# Fitting a minibinder to the sheet and rim of an ABM domain

This site asks a binder to handle several kinds of chemistry at once. The target, an ABM domain-containing protein from Alphaproteobacteria, presents hydrophobic side chains on its strands, exposed backbone groups, and a rim of charged and aromatic residues. Covering the greasy surface displaces water from its polar neighbours, which then need new partners.

Target sequence: MFIRRTTYRLTPGTDQAAFERDMRDSIRPHEIEGLISTAHVPNDDGSWTVVALWETKVEAMAAAPRLRAEWDRRAGQLTAPPVVETAGVSFWEGA

Starting binder, 64 residues: MKKKLSSFKSLEELKEWLEEYKEKMENGKKYKNLTESERRALVDSIEETIRWVEEEIEEEKAQQ

The predicted pose of the binder on its target:
Amino acid sequence: MFIRRTTYRLTPGTDQAAFERDMRDSIRPHEIEGLISTAHVPNDDGSWTVVALWETKVEAMAAAPRLRAEWDRRAGQLTAPPVVETAGVSFWEGA
Amino acid sequence: MKKKLSSFKSLEELKEWLEEYKEKMENGKKYKNLTESERRALVDSIEETIRWVEEEIEEEKAQQ
């Protein structure tokens, strides 16, 4: 498994729930190869991080241009360009 | 819904694939580079998607 984290901050007056719904309607698991799930998580400083979970790194990388286009389309709703991070997710048994 | 399923032969196959990942994420196992908050949020989102897929399956049956 592989993750993409995109950290963003909405402009004042942009509704968080509406923003999430619009992104989810545009980025659906069955419409993008290997996309398992996405979730928007609030950060302590008032920014948000959307975590995208992928079956493989290859699929996540192949989708990157499409995801960039979705963020570029919404740039007017953001206070600054979003910050993107990626990481491998490995199953880790025992703690 | 409106696009072809490139990896799946049917909505039932997509549902099974989502349920497999939901189970992996729910079994109390820890993942490198994934926080507990992120894990829970991803599971909640998978559950919502499964419900949507179940509704589509029933809608397809009703149109036959």

The binder meets the site with two helices and the loops preceding them, and its starting sequence is the first lead. All structures here are computed models, and every binding outcome is a prediction drawn from them rather than a measurement.

## 1. T49→I

With T49→I in the binder's second helix, predicted affinity falls sharply relative to the current lead. The threonine only grazes target R24 and P29, yet the variant has no reliable placement. Those light contacts do not explain so large a loss, though a bulkier β-branched residue may fit poorly.

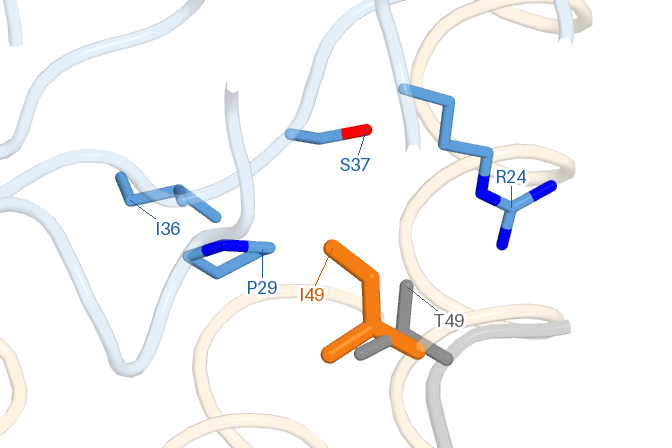
T49→I laid onto the earlier pose near target R24, P29, I36 and S37, with the old side chain gray, the new one orange and target residues blue. Only one of the repeated predictions is pictured each time, with dashes for its possible hydrogen bonds; the text goes by what most predictions agree on, which may be fewer bonds.

## 2. L18→I/K29→F/K30→I/W52→Y

The L18→I/K29→F/K30→I/W52→Y variant is expected to bind about as well as the current lead, which stays. In the binder's connecting loop, positions 29 and 30 trade roles: F29 takes over the backbone hydrogen bond to target W92, and I30 takes over packing against target F91. Binder K32 loses its backbone bond to target S90. Binder position 18 still only brushes target I36, while Y52 largely gives up the tryptophan's contact with target H30.

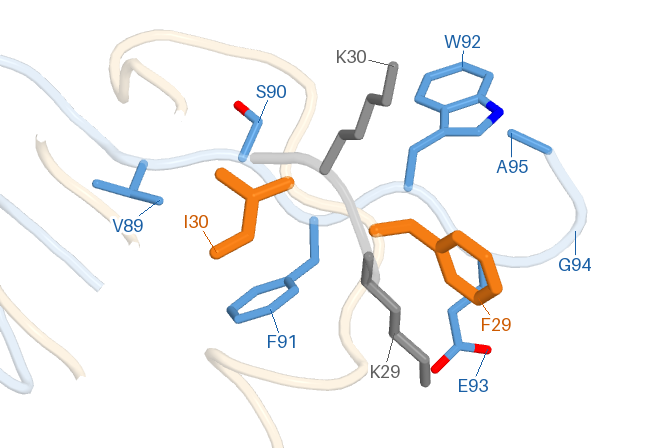
K29→F and K30→I beside target S90, F91 and W92.

## 3. S6→M

The predicted verdict on S6→M is weaker binding. This serine, in the binder's N-terminal loop, has no persistent target contact, and the variant cannot be placed with confidence, so the contacts offer no explanation.

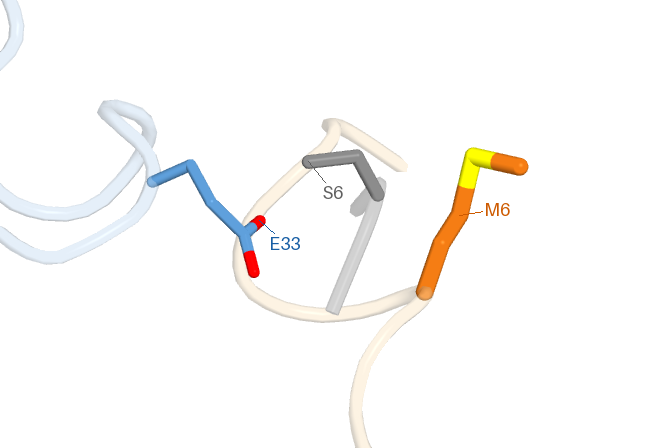
S6→M near target E33.

## 4. Y21→L

With Y21→L in the first helix, computed affinity decreases. The tyrosine lies against target M1, I36 and E55 and hydrogen-bonds to that glutamate; leucine retains only M1. The binder shifts, and its W17 also loses target E55. Both the ring's reach and its hydroxyl probably help position this helix.

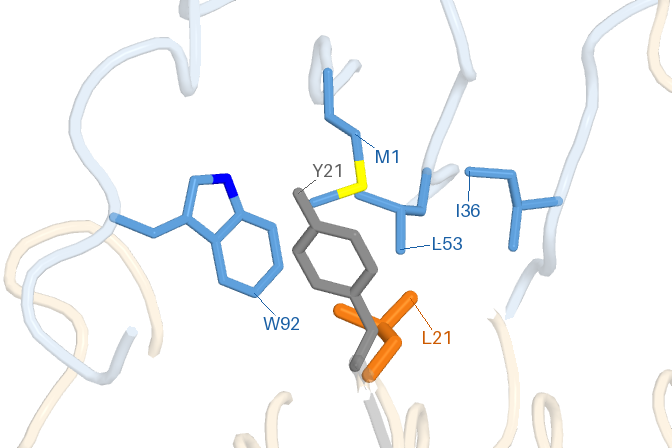
Y21→L near target M1, I36, L53 and W92, with the old binder laid onto the new pose.

## 5. L42→Q

The L42→Q variant is expected to bind far more weakly than the current lead and finds no convincing pose. From the second helix, the leucine rests on target S37, T38, A39, V51 and L53. Glutamine would put an amide on this largely nonpolar patch, presumably shedding water without adequate compensation.

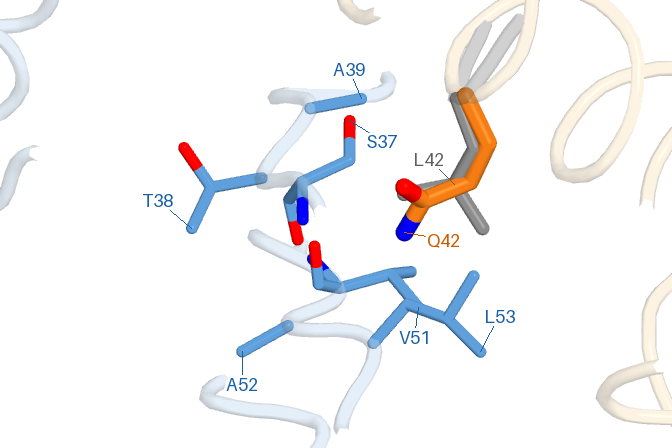
L42→Q laid onto the earlier pose over target S37, A39, V51 and L53.

## 6. S45→G

For S45→G, the computed verdict is improved binding, and the variant becomes the current lead. The serine's hydrogen bonds to target S37 and T38 give way to a bond from the glycine backbone to target R24. Binder W17 gains packing against target G34 and L35, as does binder K30 against target W92. Glycine usually costs helix stability, but here it may let the second helix settle closer.

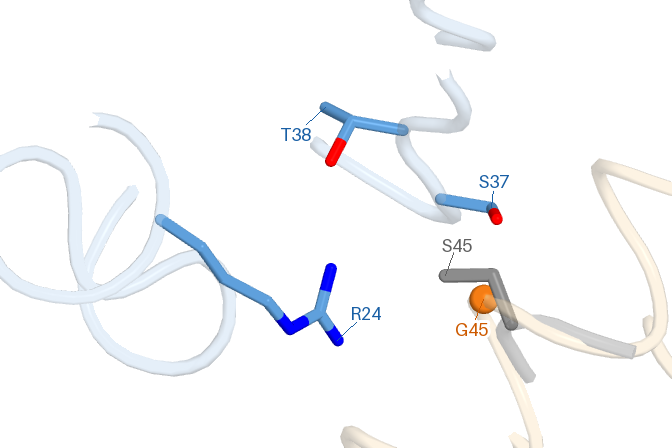
S45→G beside target R24, S37 and T38.

## 7. W52→D

With W52→D, predicted affinity increases, and the mutation is carried forward. The tryptophan spreads from the second helix across target R24, R28, P29 and H30, whereas aspartate forms a salt bridge with target R24. On this arginine-bearing rim, complementary charge seems worth more than broad aromatic contact.

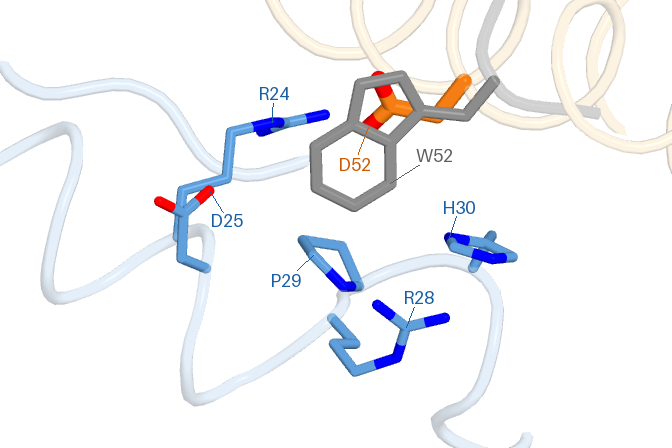
W52→D facing target R24, R28, P29 and H30.

## 8. E38→W

The E38→W variant is predicted to bind much more weakly than the current lead, with no dependable pose. Early in the second helix, the glutamate pairs with target R5 and leans on target V51. Tryptophan removes the charge and adds bulk, and either could be responsible.

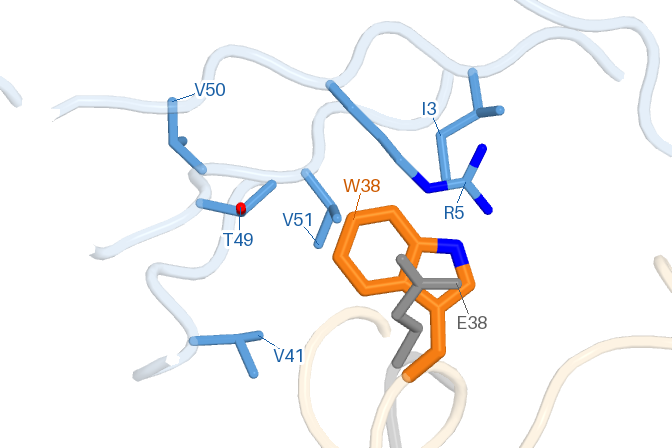
E38→W laid onto the earlier pose near target I3, R5, V41 and V51.

## 9. W17→I/K30→V/T49→E/V53→Q

The modelled verdict on W17→I/K30→V/T49→E/V53→Q is far weaker binding. In the current lead, binder W17 covers target G34, L35 and I36 and hydrogen-bonds to target E55. Binder K30 pairs with the backbone of target W92, binder T49 bonds to target R24, and both T49 and V53 touch target H30. No trustworthy complex emerges, and the blame cannot be assigned to one mutation.

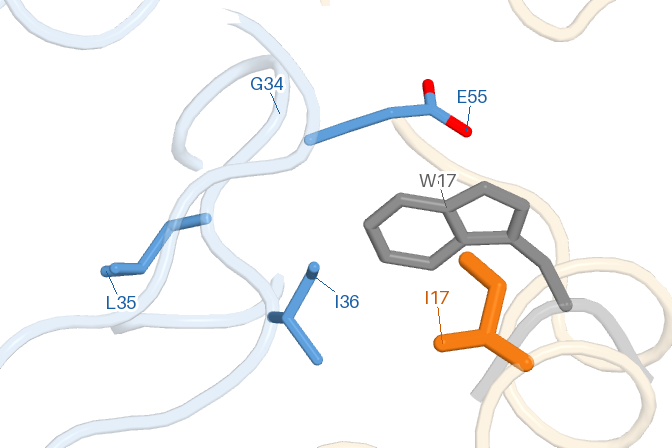
W17→I laid onto the earlier pose beside target G34, L35, I36 and E55.

## 10. Y21→K/E38→W/L42→F/G45→H

With Y21→K/E38→W/L42→F/G45→H, computed affinity drops steeply and the binder's placement is uncertain. E38→W, already damaging alone, could be enough. The variant also removes the tyrosine that bonds to target E55 and enlarges two residues facing the strand around target S37, which may crowd it.

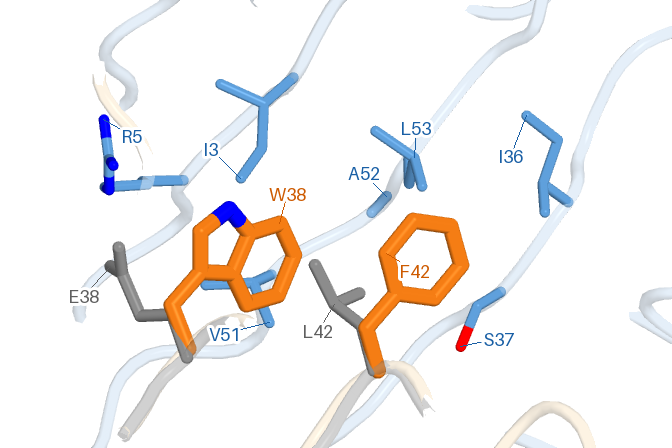
L42→F and E38→W laid onto the earlier pose near target R5, S37, V51 and L53.

## 11. G28→N/Y31→I/S37→K/T49→M

The G28→N/Y31→I/S37→K/T49→M variant is expected to bind more strongly and becomes the current lead. In the binder's loop, N28 picks up target F91, while I31 keeps that ring but lacks the tyrosine's contacts with target M1 and V89. Binder K37 lies along target V41, which serine hardly reached, and bonds to the backbone of target P42. Binder M49 gives up threonine's bond to target R24 and extends its packing from target H30 to P29, I36 and S37. Any of these changes may contribute.

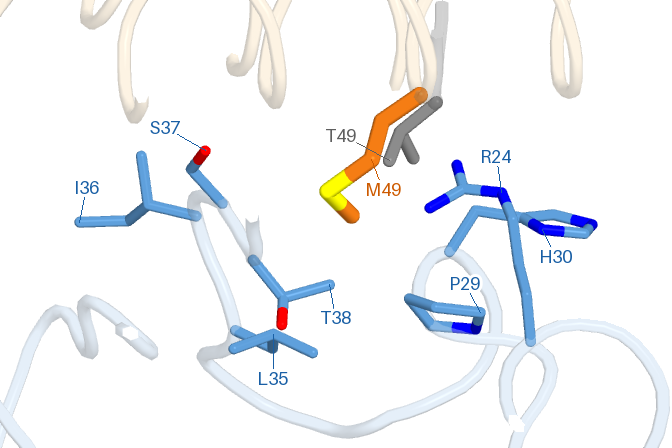
T49→M among target P29, H30, I36 and S37.

## 12. M49→Q

For M49→Q, the predicted verdict is much weaker binding. Glutamine keeps target P29 and bonds to the backbone of target I36, but loses methionine's packing on target H30, I36 and S37. Binder W17 also leaves target G34 and L35. Since the two side chains are similar in length and flexibility, methionine's nonpolar character probably matters.

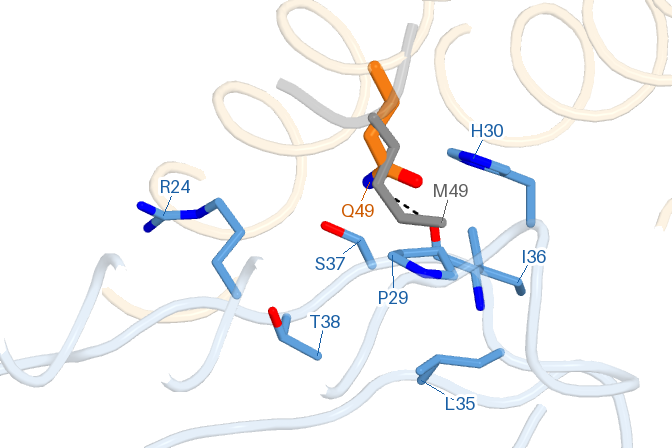
M49→Q among target P29, H30, I36 and S37.

## 13. Y21→L/K32→P/L42→F/M49→V

With Y21→L/K32→P/L42→F/M49→V, modelled affinity falls far below the current lead's. The pose moves, binder L21 lacks the bond to target E55, and binder V49 reaches only target P29. Proline, having no amide hydrogen, loses the backbone pairing with target S90. Binder F42 touches more of the sheet than leucine does, adding target T38, A39 and A52, but its own effect cannot be separated.

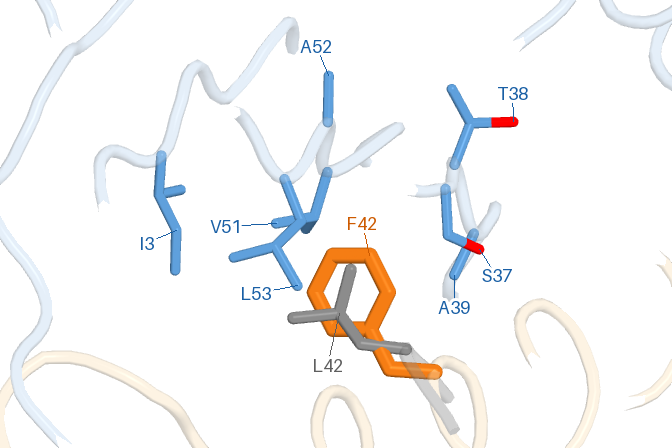
L42→F over target T38, A39, V51, A52 and L53.

## 14. I31→P

The I31→P variant is expected to bind on par with the current lead and is not kept. Proline broadens the loop's contact from target F91 to V89 and S90, while binder K30 and K32 lose their backbone bonds to target W92 and S90. The added packing may offset the lost pairing.

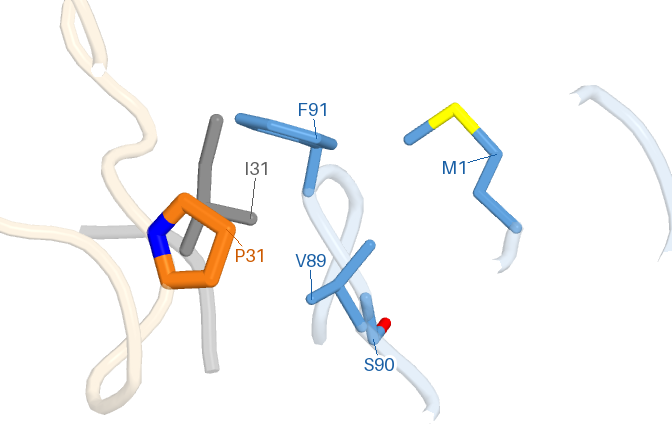
I31→P beside target M1, V89, S90 and F91.

## 15. Y21→L

The computed verdict on Y21→L, now alone in the current lead, is far weaker binding. Leucine keeps target M1 and I36 and adds F91, but cannot hydrogen-bond to target E55. The binder again shifts, and its W17 loses target G34 and L35. Hydrophobic contact alone seems unable to replace this tyrosine.

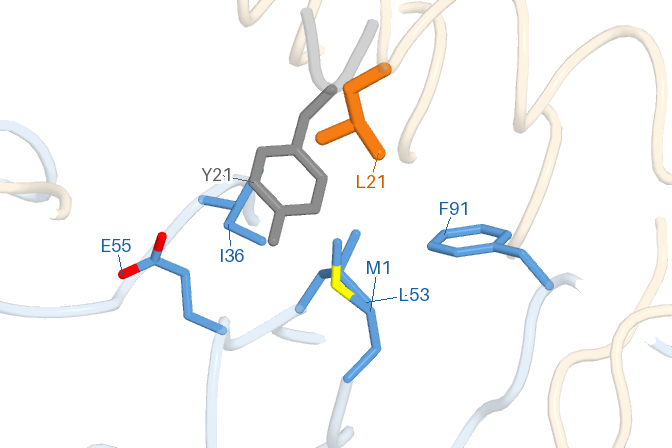
Y21→L near target M1, I36, E55 and F91.

## 16. E56→D

With E56→D, late in the second helix, predicted affinity rises, giving a new lead. Aspartate keeps the hydrogen bond to target H30 but loses the packing against it and the salt bridge to target R28. Both acids sit near the like charge of target E31. These contacts do not account for the gain.

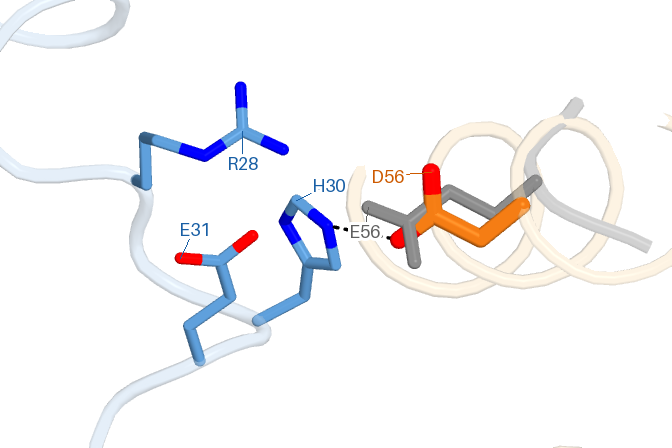
E56→D beside target R28, H30 and E31.

## 17. N28→Q/K37→S/E38→L/D52→I

The N28→Q/K37→S/E38→L/D52→I variant is predicted to bind far more weakly than the current lead. Binder Q28 still meets target F91, but the serine loses lysine's hold on target V41 and P42. Binder L38 and I52 keep packing on target V51 and H30, respectively, while forfeiting the salt bridges to target R5 and R24. Lost charge pairing is a plausible cause, though it is not isolated here.

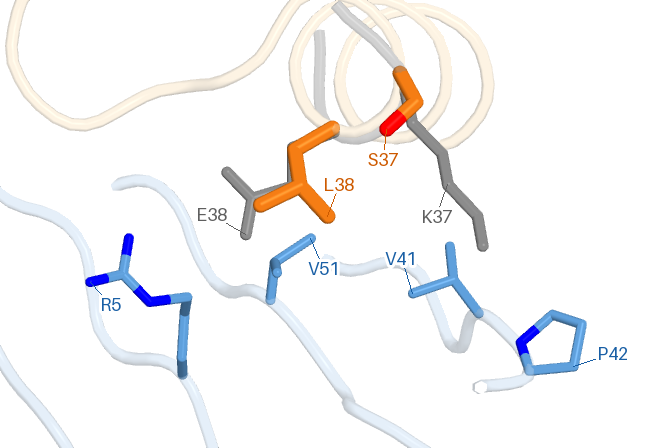
E38→L and K37→S near target R5, V41, P42 and V51.

## 18. D52→W

For the reversion D52→W, the modelled verdict is weaker binding, so aspartate stays. Tryptophan lies against target R24 and H30 and hydrogen-bonds to the histidine, but the salt bridge to the arginine is gone. Swaps in both directions thus suggest that this position benefits from charge.

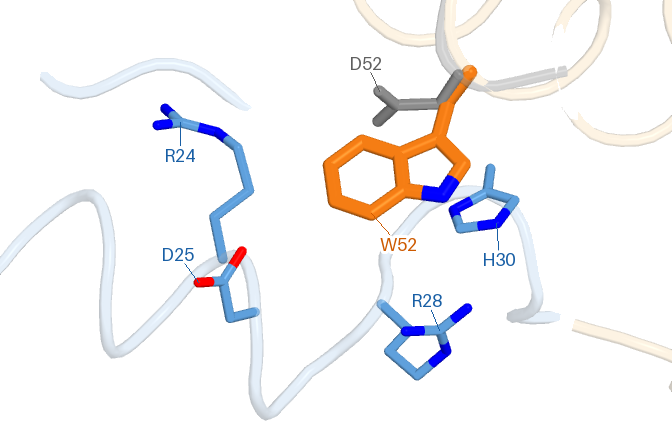
D52→W facing target R24, D25, R28 and H30.

## What this target wants from a binder

The best design is variant 16, carrying G28→N/Y31→I/S37→K/S45→G/T49→M/W52→D/E56→D. Its interface is confidently modelled, and its predicted binding is far better than the starting design's.

Final sequence: MKKKLSSFKSLEELKEWLEEYKEKMENNKKIKNLTEKERRALVDGIEEMIRDVEEDIEEEKAQQ

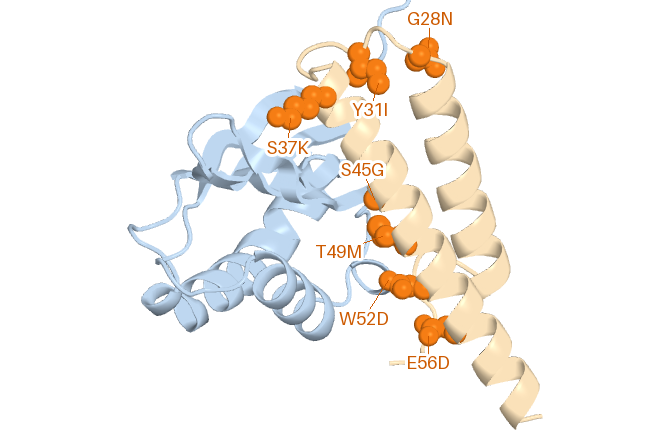
The final complex, with the target pale blue, the binder pale orange and side chains that differ from the start as orange spheres.

The predictions favor a nonpolar centre on the binder's second helix: L42 over target V51 and L53, and flexible M49 between target P29, H30 and I36, with a minimal residue at binder position 45. Acids flank that centre, binder E38 pairing with target R5 and binder D52 with target R24. Aspartate is also preferred to glutamate at binder position 56, for unclear reasons.

On the first helix, the models favor Y21, which both packs and hydrogen-bonds to target E55. Binder W17 does similar work, although it is never changed alone. The connecting loop, running along target S90 to W92, appears more tolerant at binder positions 29 to 31.

In the binder, the predictions argue against glutamine at 42 or 49, isoleucine at 49, leucine at 21, methionine at 6, and tryptophan in place of the acids at 38 and 52.